# Editing a minibinder against ribosome hibernation promoting factor

The surface this binder covers is mostly helical, a mix of tyrosine rings and charged side chains spread over two helices and nearby loops. It belongs to ribosome hibernation promoting factor from Planctomycetota, and the binder is a helical protein of 92 residues. Nothing here is measured by experiment: all structures and binding outcomes are computational predictions.

Target sequence: MQLTVKSRHVEVPEEIRKYAETKASKLPRFLDRISAIEFVLDQESDLWTAELIVKVDRASDFVAKETGPDRYALIDSIVEKVERQLIRHKEKVKDHHPRQNH

Starting binder: GRRLSDEELERLIRAGREALRELGLRASEKELEAAYDRTMGYLLQQVAEAEDEDEDDEERRARSRRARRYIFRAFSEFRRVGRAVREARRAQ

In silico complex, binder last:
Amino acid sequence: MQLTVKSRHVEVPEEIRKYAETKASKLPRFLDRISAIEFVLDQESDLWTAELIVKVDRASDFVAKETGPDRYALIDSIVEKVERQLIRHKEKVKDHHPRQNH
Amino acid sequence: GRRLSDEELERLIRAGREALRELGLRASEKELEAAYDRTMGYLLQQVAEAEDEDEDDEERRARSRRARRYIFRAFSEFRRVGRAVREARRAQ
């Protein structure tokens, strides 16, 4: 699994990178076919835009994007949004827990 | 430490707020932004690393979410000032 944190205009501070990596490292517990996770941080005027792209083998990407004044809050929010997408996806295929046990 | 007690977290939040408030009186915007990033990064990382995988996943997530929300509220007054100034400097 590849995990990337980047910004088009500035270096990503170590603290931001570490937080993004820690939050993203927990995403595989929701879906085990994740092949890549990418955070992209960009500045737009006096706000930041954060995008999280989760690539999954043999499926469509899961994406969340948000704009706001705080990079940490953005990371938190877009990871949570993707978590909800992954949970919803897992529930559609009903392969989560109770029917696996045979 | 790998885990902070709630008491330790509150002490760190109070200390971090005091430090940032003092820097806001005399430090450059760049110094204030760097201090904000360090403080928020440390606190949020501690909360994220303290999350355990166990049978009570929902309670664990709720506790973590509450802690993060508390941290964000406690430092909200510092994030807009440094960010707005940094953006204005880049536009020049």

The binder's second helix runs past target E15, Y19, T22, K26, R71 and Y72, while its third reaches target D70, A73 and D76. Each mutant is made from the best design so far and compared with it. Edits always refer to the binder.

## D37A+E49D+R65L

D37A+E49D+R65L is far inferior to the start by the score, with no reliable pose. Alanine cannot make the salt bridge that binder D37, in the second helix, forms with target R71. That is a plausible cause, since E49 and R65 only graze the target.

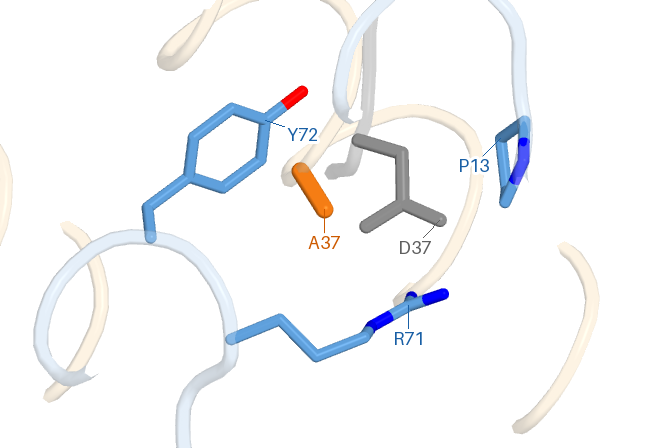
D37A overlaid on the earlier pose near target P13, R71 and Y72, with the old side chain gray, the new one orange and target residues blue. The close-ups each come from a single predicted structure, whose polar contacts are dashed; the description keeps to bonds found in a majority of the models.

## E33Q+Q45M

By the score, E33Q+Q45M is superior and becomes the best design so far. In the second helix, Q33 gives up a salt bridge to target R71. Binder Q45 lay against target K18 and hydrogen-bonded to T22, whereas M45 rests on Y19 and T22. A flexible, nonpolar chain may suit that ring, though neither edit is tested alone.

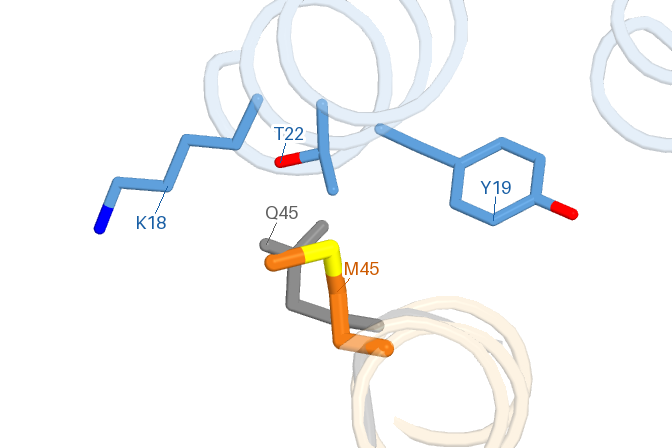
Q45M with target K18, Y19 and T22.

## L44A+A48F

The score rates L44A+A48F far inferior, and the binder finds no dependable placement. Binder L44 sat against target Y19 and Y72, and A48 made a backbone hydrogen bond with target K26. Shrinking one may leave a gap, while enlarging the other may crowd the helix.

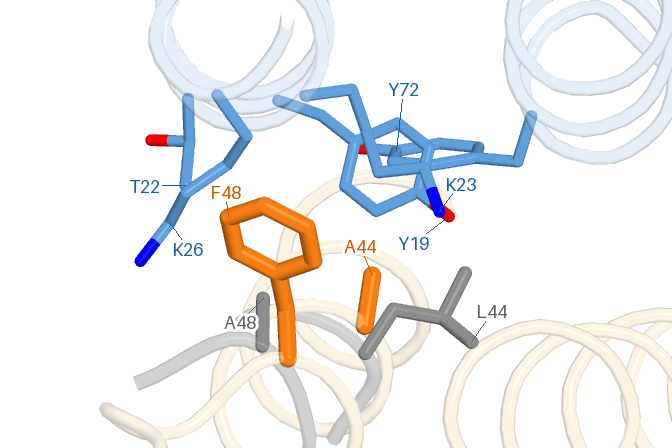
L44A+A48F with target Y19, K26 and Y72.

## S5T+D37E

S5T+D37E is inferior by the score. Loop position 5 makes no lasting contact either way. Binder E37 keeps the salt bridge to target R71 but leans on Y72 in place of a backbone hydrogen bond, and binder R38 leaves target E15. The longer acid may fit less neatly.

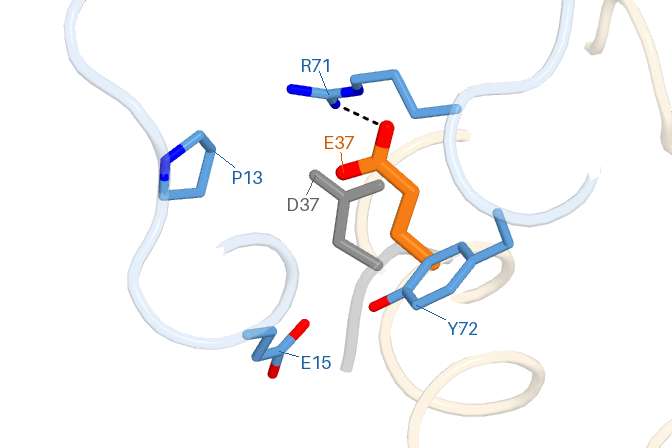
D37E with target E15, R71 and Y72.

## L44I+E51D

L44I+E51D also proves inferior by the score. Binder I44 still meets both target tyrosines, and D51, in a loop, still pairs with target K26. However, the pose shifts, and binder D37 and G41 lose their backbone hydrogen bonds with target Y72. Even conservative edits seem able to unsettle this helix.

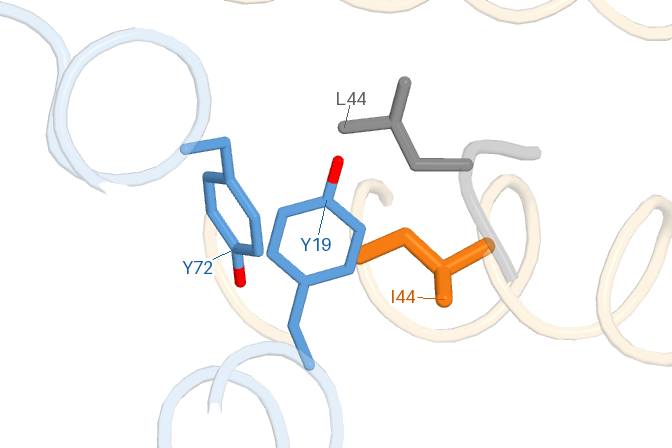
L44I with target Y19 and Y72.

## G16P+E18A+R38G

With G16P+E18A+R38G, the mutant is far inferior by the score and has no trustworthy pose. Glycine removes the side chain that binder R38 laid against target E15. Positions 16 and 18, in the first helix, had no stable contacts, but proline and glycine both tend to weaken helices, so the fold may suffer.

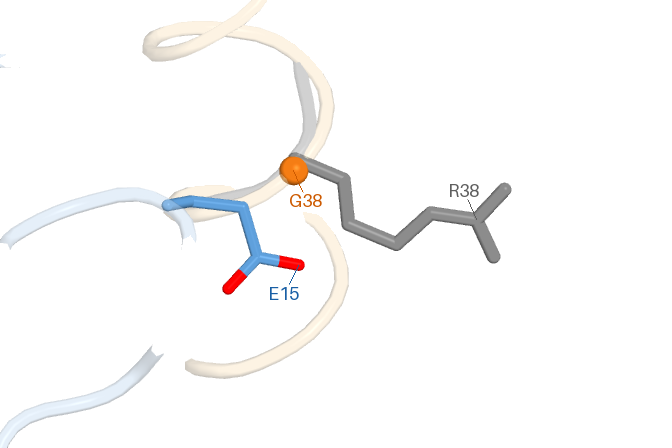
R38G with target E15.

## E53Y+D56N

E53Y+D56N comes out about level by the score and is not kept. Both edits lie in a binder loop. Y53 settles against target R29, which E53 only brushed, while position 56 stays uninvolved. Elsewhere, binder R79 loses touch with target P69.

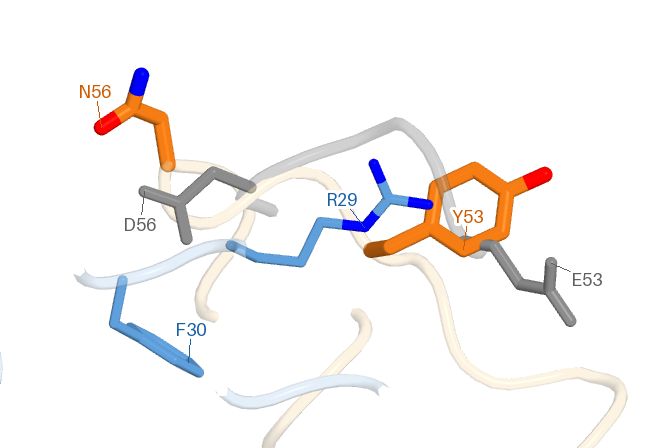
E53Y+D56N with target R29 and F30.

## R38Q+L44Y

By the score, R38Q+L44Y is far inferior, and no convincing complex emerges. Binder R38 had touched target E15, and L44 both Y19 and Y72. Tyrosine may be too bulky for the leucine's place, though the lost positive charge could matter too.

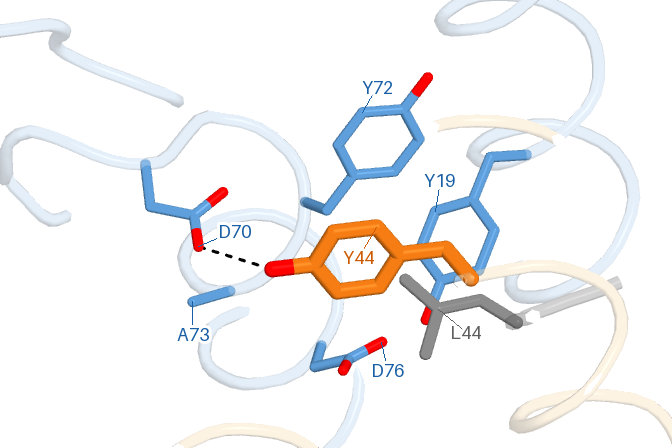
L44Y with target Y19, Y72 and D76.

## D37E+M40Y+E53D

The score puts D37E+M40Y+E53D far below the best design so far, with its pose unresolved. Binder D37 and M40 both engaged target Y72, while E53 only skimmed R29. D37E kept a pose earlier, so suspicion falls on the added ring at 40, or on the combination.

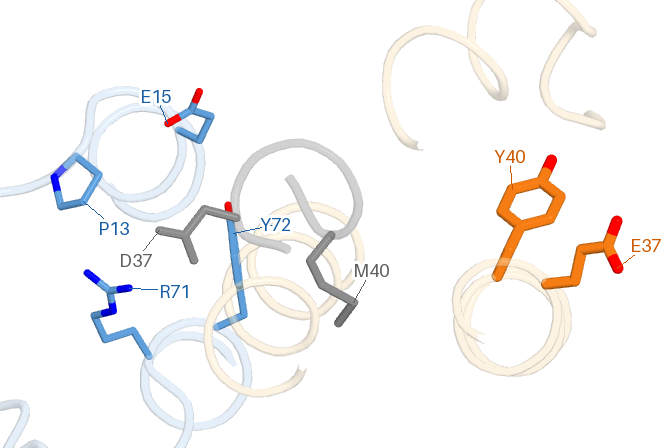
D37E+M40Y overlaid on the earlier pose, with target R71 and Y72.

## M40A+A62E

M40A+A62E is inferior by the score. Binder A40 lacks methionine's steady contact with target Y72, and G41 loses its backbone hydrogen bond there. Position 62, in the third helix, stays off the interface. Binder R61 gains a salt bridge to target E83, apparently too little to compensate in this setting.

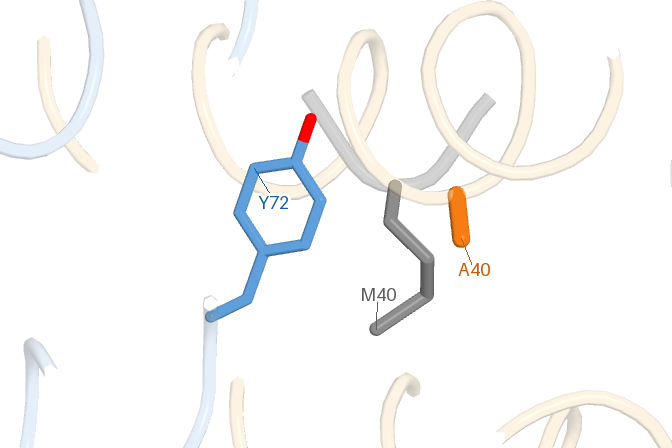
M40A with target Y72.

## D37N+D54Y

D37N+D54Y turns out far inferior by the score and yields no reliable pose. Asparagine resembles binder D37 in shape but lacks the charge that paired with target R71. Loop residue D54 only grazed target R29, so the missing charge is the likelier explanation.

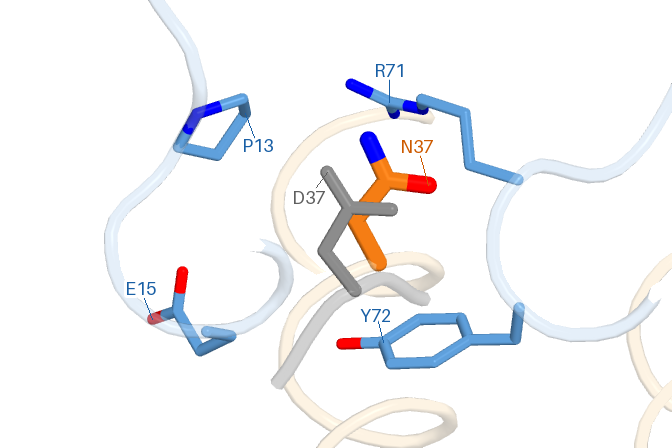
D37N overlaid on the earlier pose, with target R71 and Y72.

## M45E+R68M

The score finds M45E+R68M far inferior, and the binder's placement becomes uncertain. A charge replaces the methionine on target Y19 and T22, while the third helix loses the salt bridge from R68 to target D76. Either could be costly.

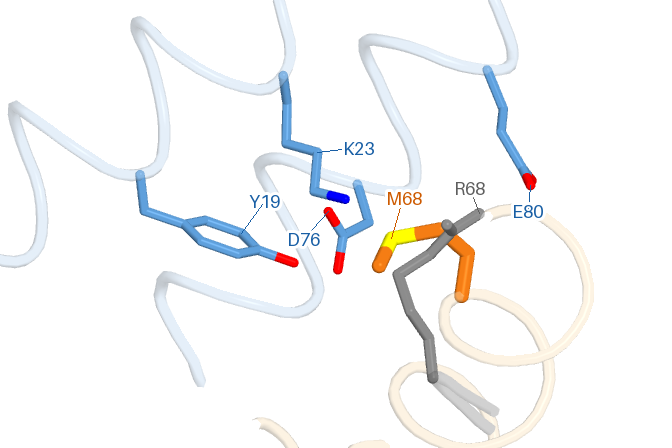
R68M with target K23, D76 and E80.

## A48F+E51Y

A48F+E51Y is likewise far inferior by the score, without a credible pose. Binder A48 and E51 both held target K26, through a backbone hydrogen bond and a salt bridge respectively. Two rings remove the charge pairing and may not fit.

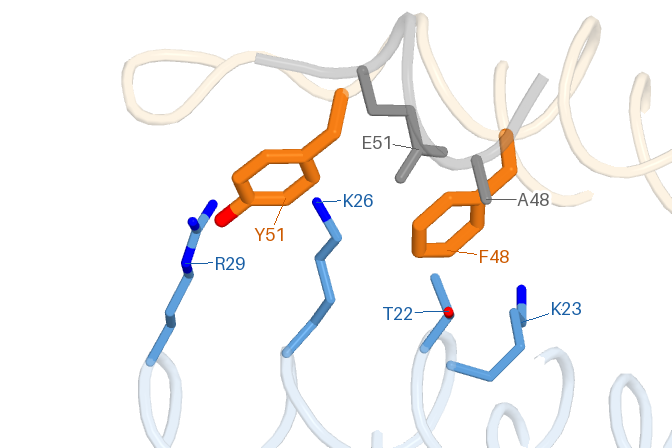
A48F+E51Y with target T22, K26 and R29.

## R38S+M40F

For R38S+M40F, the result is far inferior by the score, again with no settled pose. Serine is probably too short to replace binder R38 against target E15, and a rigid ring at 40 may crowd target Y72 where methionine could bend.

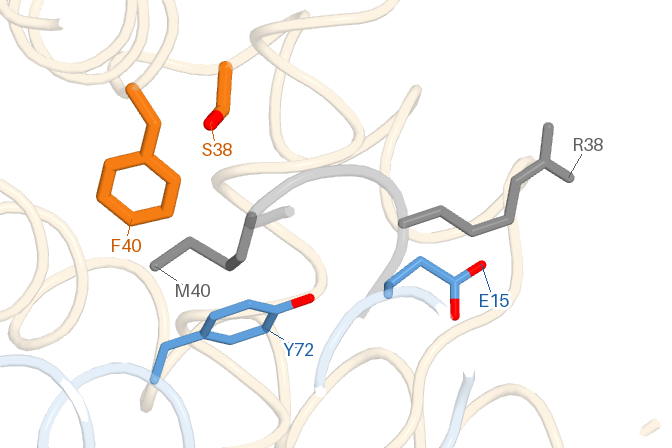
R38S+M40F overlaid on the earlier pose, with target E15 and Y72.

## D56T+R69H

D56T+R69H is superior by the score and is carried forward. Neither loop position 56 nor third-helix position 69 holds the target before or after, so their contacts do not explain the gain. The pose shifts: binder Y36 and R68 now meet target Y72, and R61 pairs with target E83. Binder R68 also escapes the like charge of target K23, while binder F72 leaves target Y72 and A73.

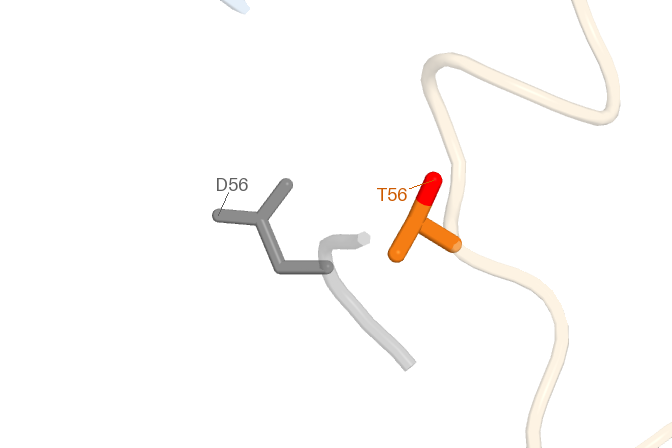
D56T with the old binder overlaid on the new pose, and no target residue near enough to draw.

## M45Q+A48Y

By the score, M45Q+A48Y is far inferior, and no firm pose is found. Binder M45 rested on target Y19 and T22, and A48 lightly touched T22 and K26. Glutamine at 45 supported a pose in the starting design, which points toward the bulky tyrosine.

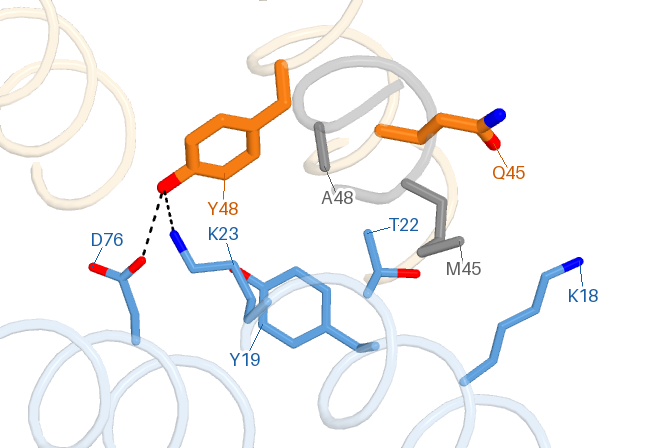
M45Q+A48Y with target Y19, T22 and K23.

## K30E+M40A+E77R

The score rates K30E+M40A+E77R superior, making it the best design so far. Helical positions 30 and 77 have no lasting target contacts. This time binder A40 does touch target Y72, as M40 did, and binder Y36 gains contact with target D70. The shifted pose may accommodate alanine better, or the two charge reversals may help indirectly.

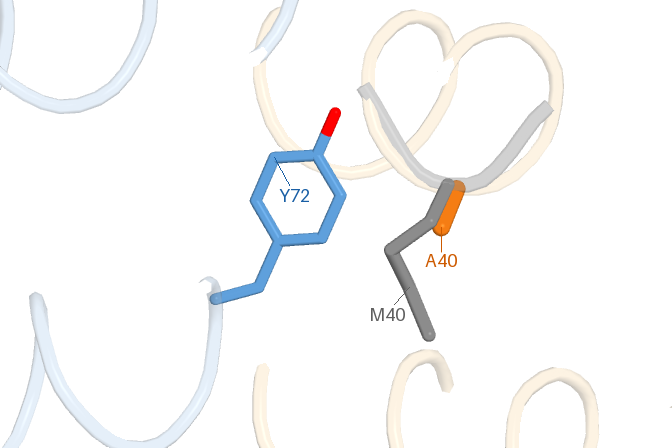
M40A with target Y72.

## L44D+R68M

L44D+R68M is far inferior by the score and lacks a dependable pose. Aspartate puts a charge where binder L44 met target Y19 and Y72. Methionine also removes the salt bridge to target D76 made by R68, which lay against Y72 and A73 as well.

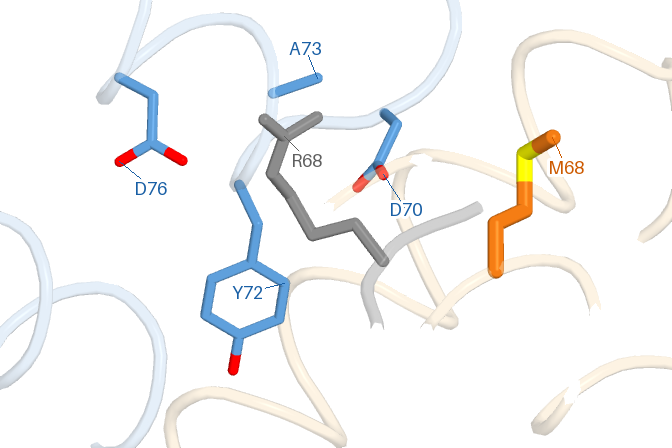
R68M overlaid on the earlier pose, with target Y72, A73 and D76.

## Q33F+A48R

By the score, Q33F+A48R is far inferior, with the pose left undetermined. Binder Q33 only brushed target R71, while A48 made a backbone hydrogen bond with K26. Arginine brings bulk and positive charge close to target lysines, a plausible problem, though F33 may contribute.

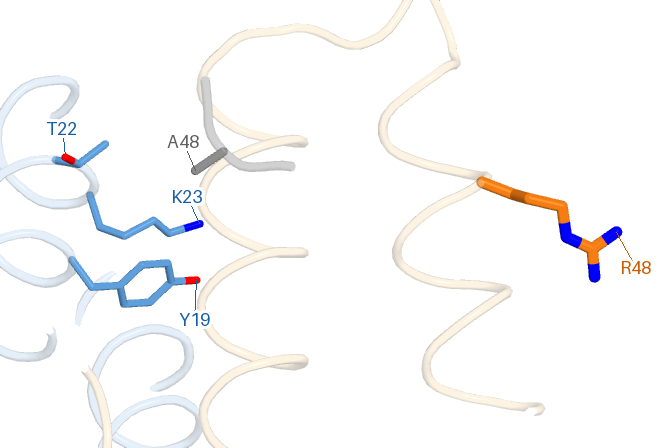
A48R overlaid on the earlier pose, with target Y19, T22 and K23.

## The resulting design

The best design overall carries K30E+E33Q+M40A+Q45M+D56T+R69H+E77R. It is far superior to the start by the score, and its interface is predicted with confidence.

Final binder: GRRLSDEELERLIRAGREALRELGLRASEEELQAAYDRTAGYLLMQVAEAEDEDETDEERRARSRRARHYIFRAFSRFRRVGRAVREARRAQ

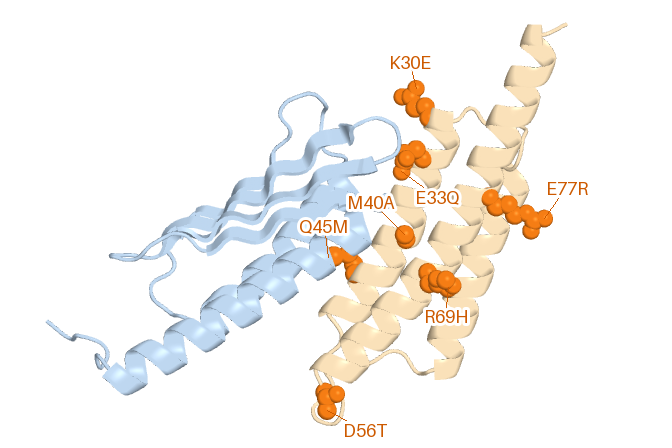
The whole final complex, with the target pale blue, the binder pale orange and side chains that differ from the start as orange spheres.

## What this target wants

The predictions favor a helix fitted closely against target Y19 and Y72. That means leucine at binder 44 touching both rings, methionine at 45 on Y19 and T22, and Y36, G41 and A40 around Y72. Whether alanine or methionine suits 40 seems to depend on the rest of the design.

Around this patch, they favor complementary charges: binder D37 with target R71, R38 beside target E15, and R68 with target D76. In the final model, binder R61 also pairs with target E80 and E83, and binder R79 and R83 with target D46, although no edit tests these.

The predictions argue against rings at 40, large side chains at 48, replacing L44 or R38, and removing the charge at 37 or 68. Every mutant combines edits, so these preferences are inferred from recurring patterns and remain unproven for any single position.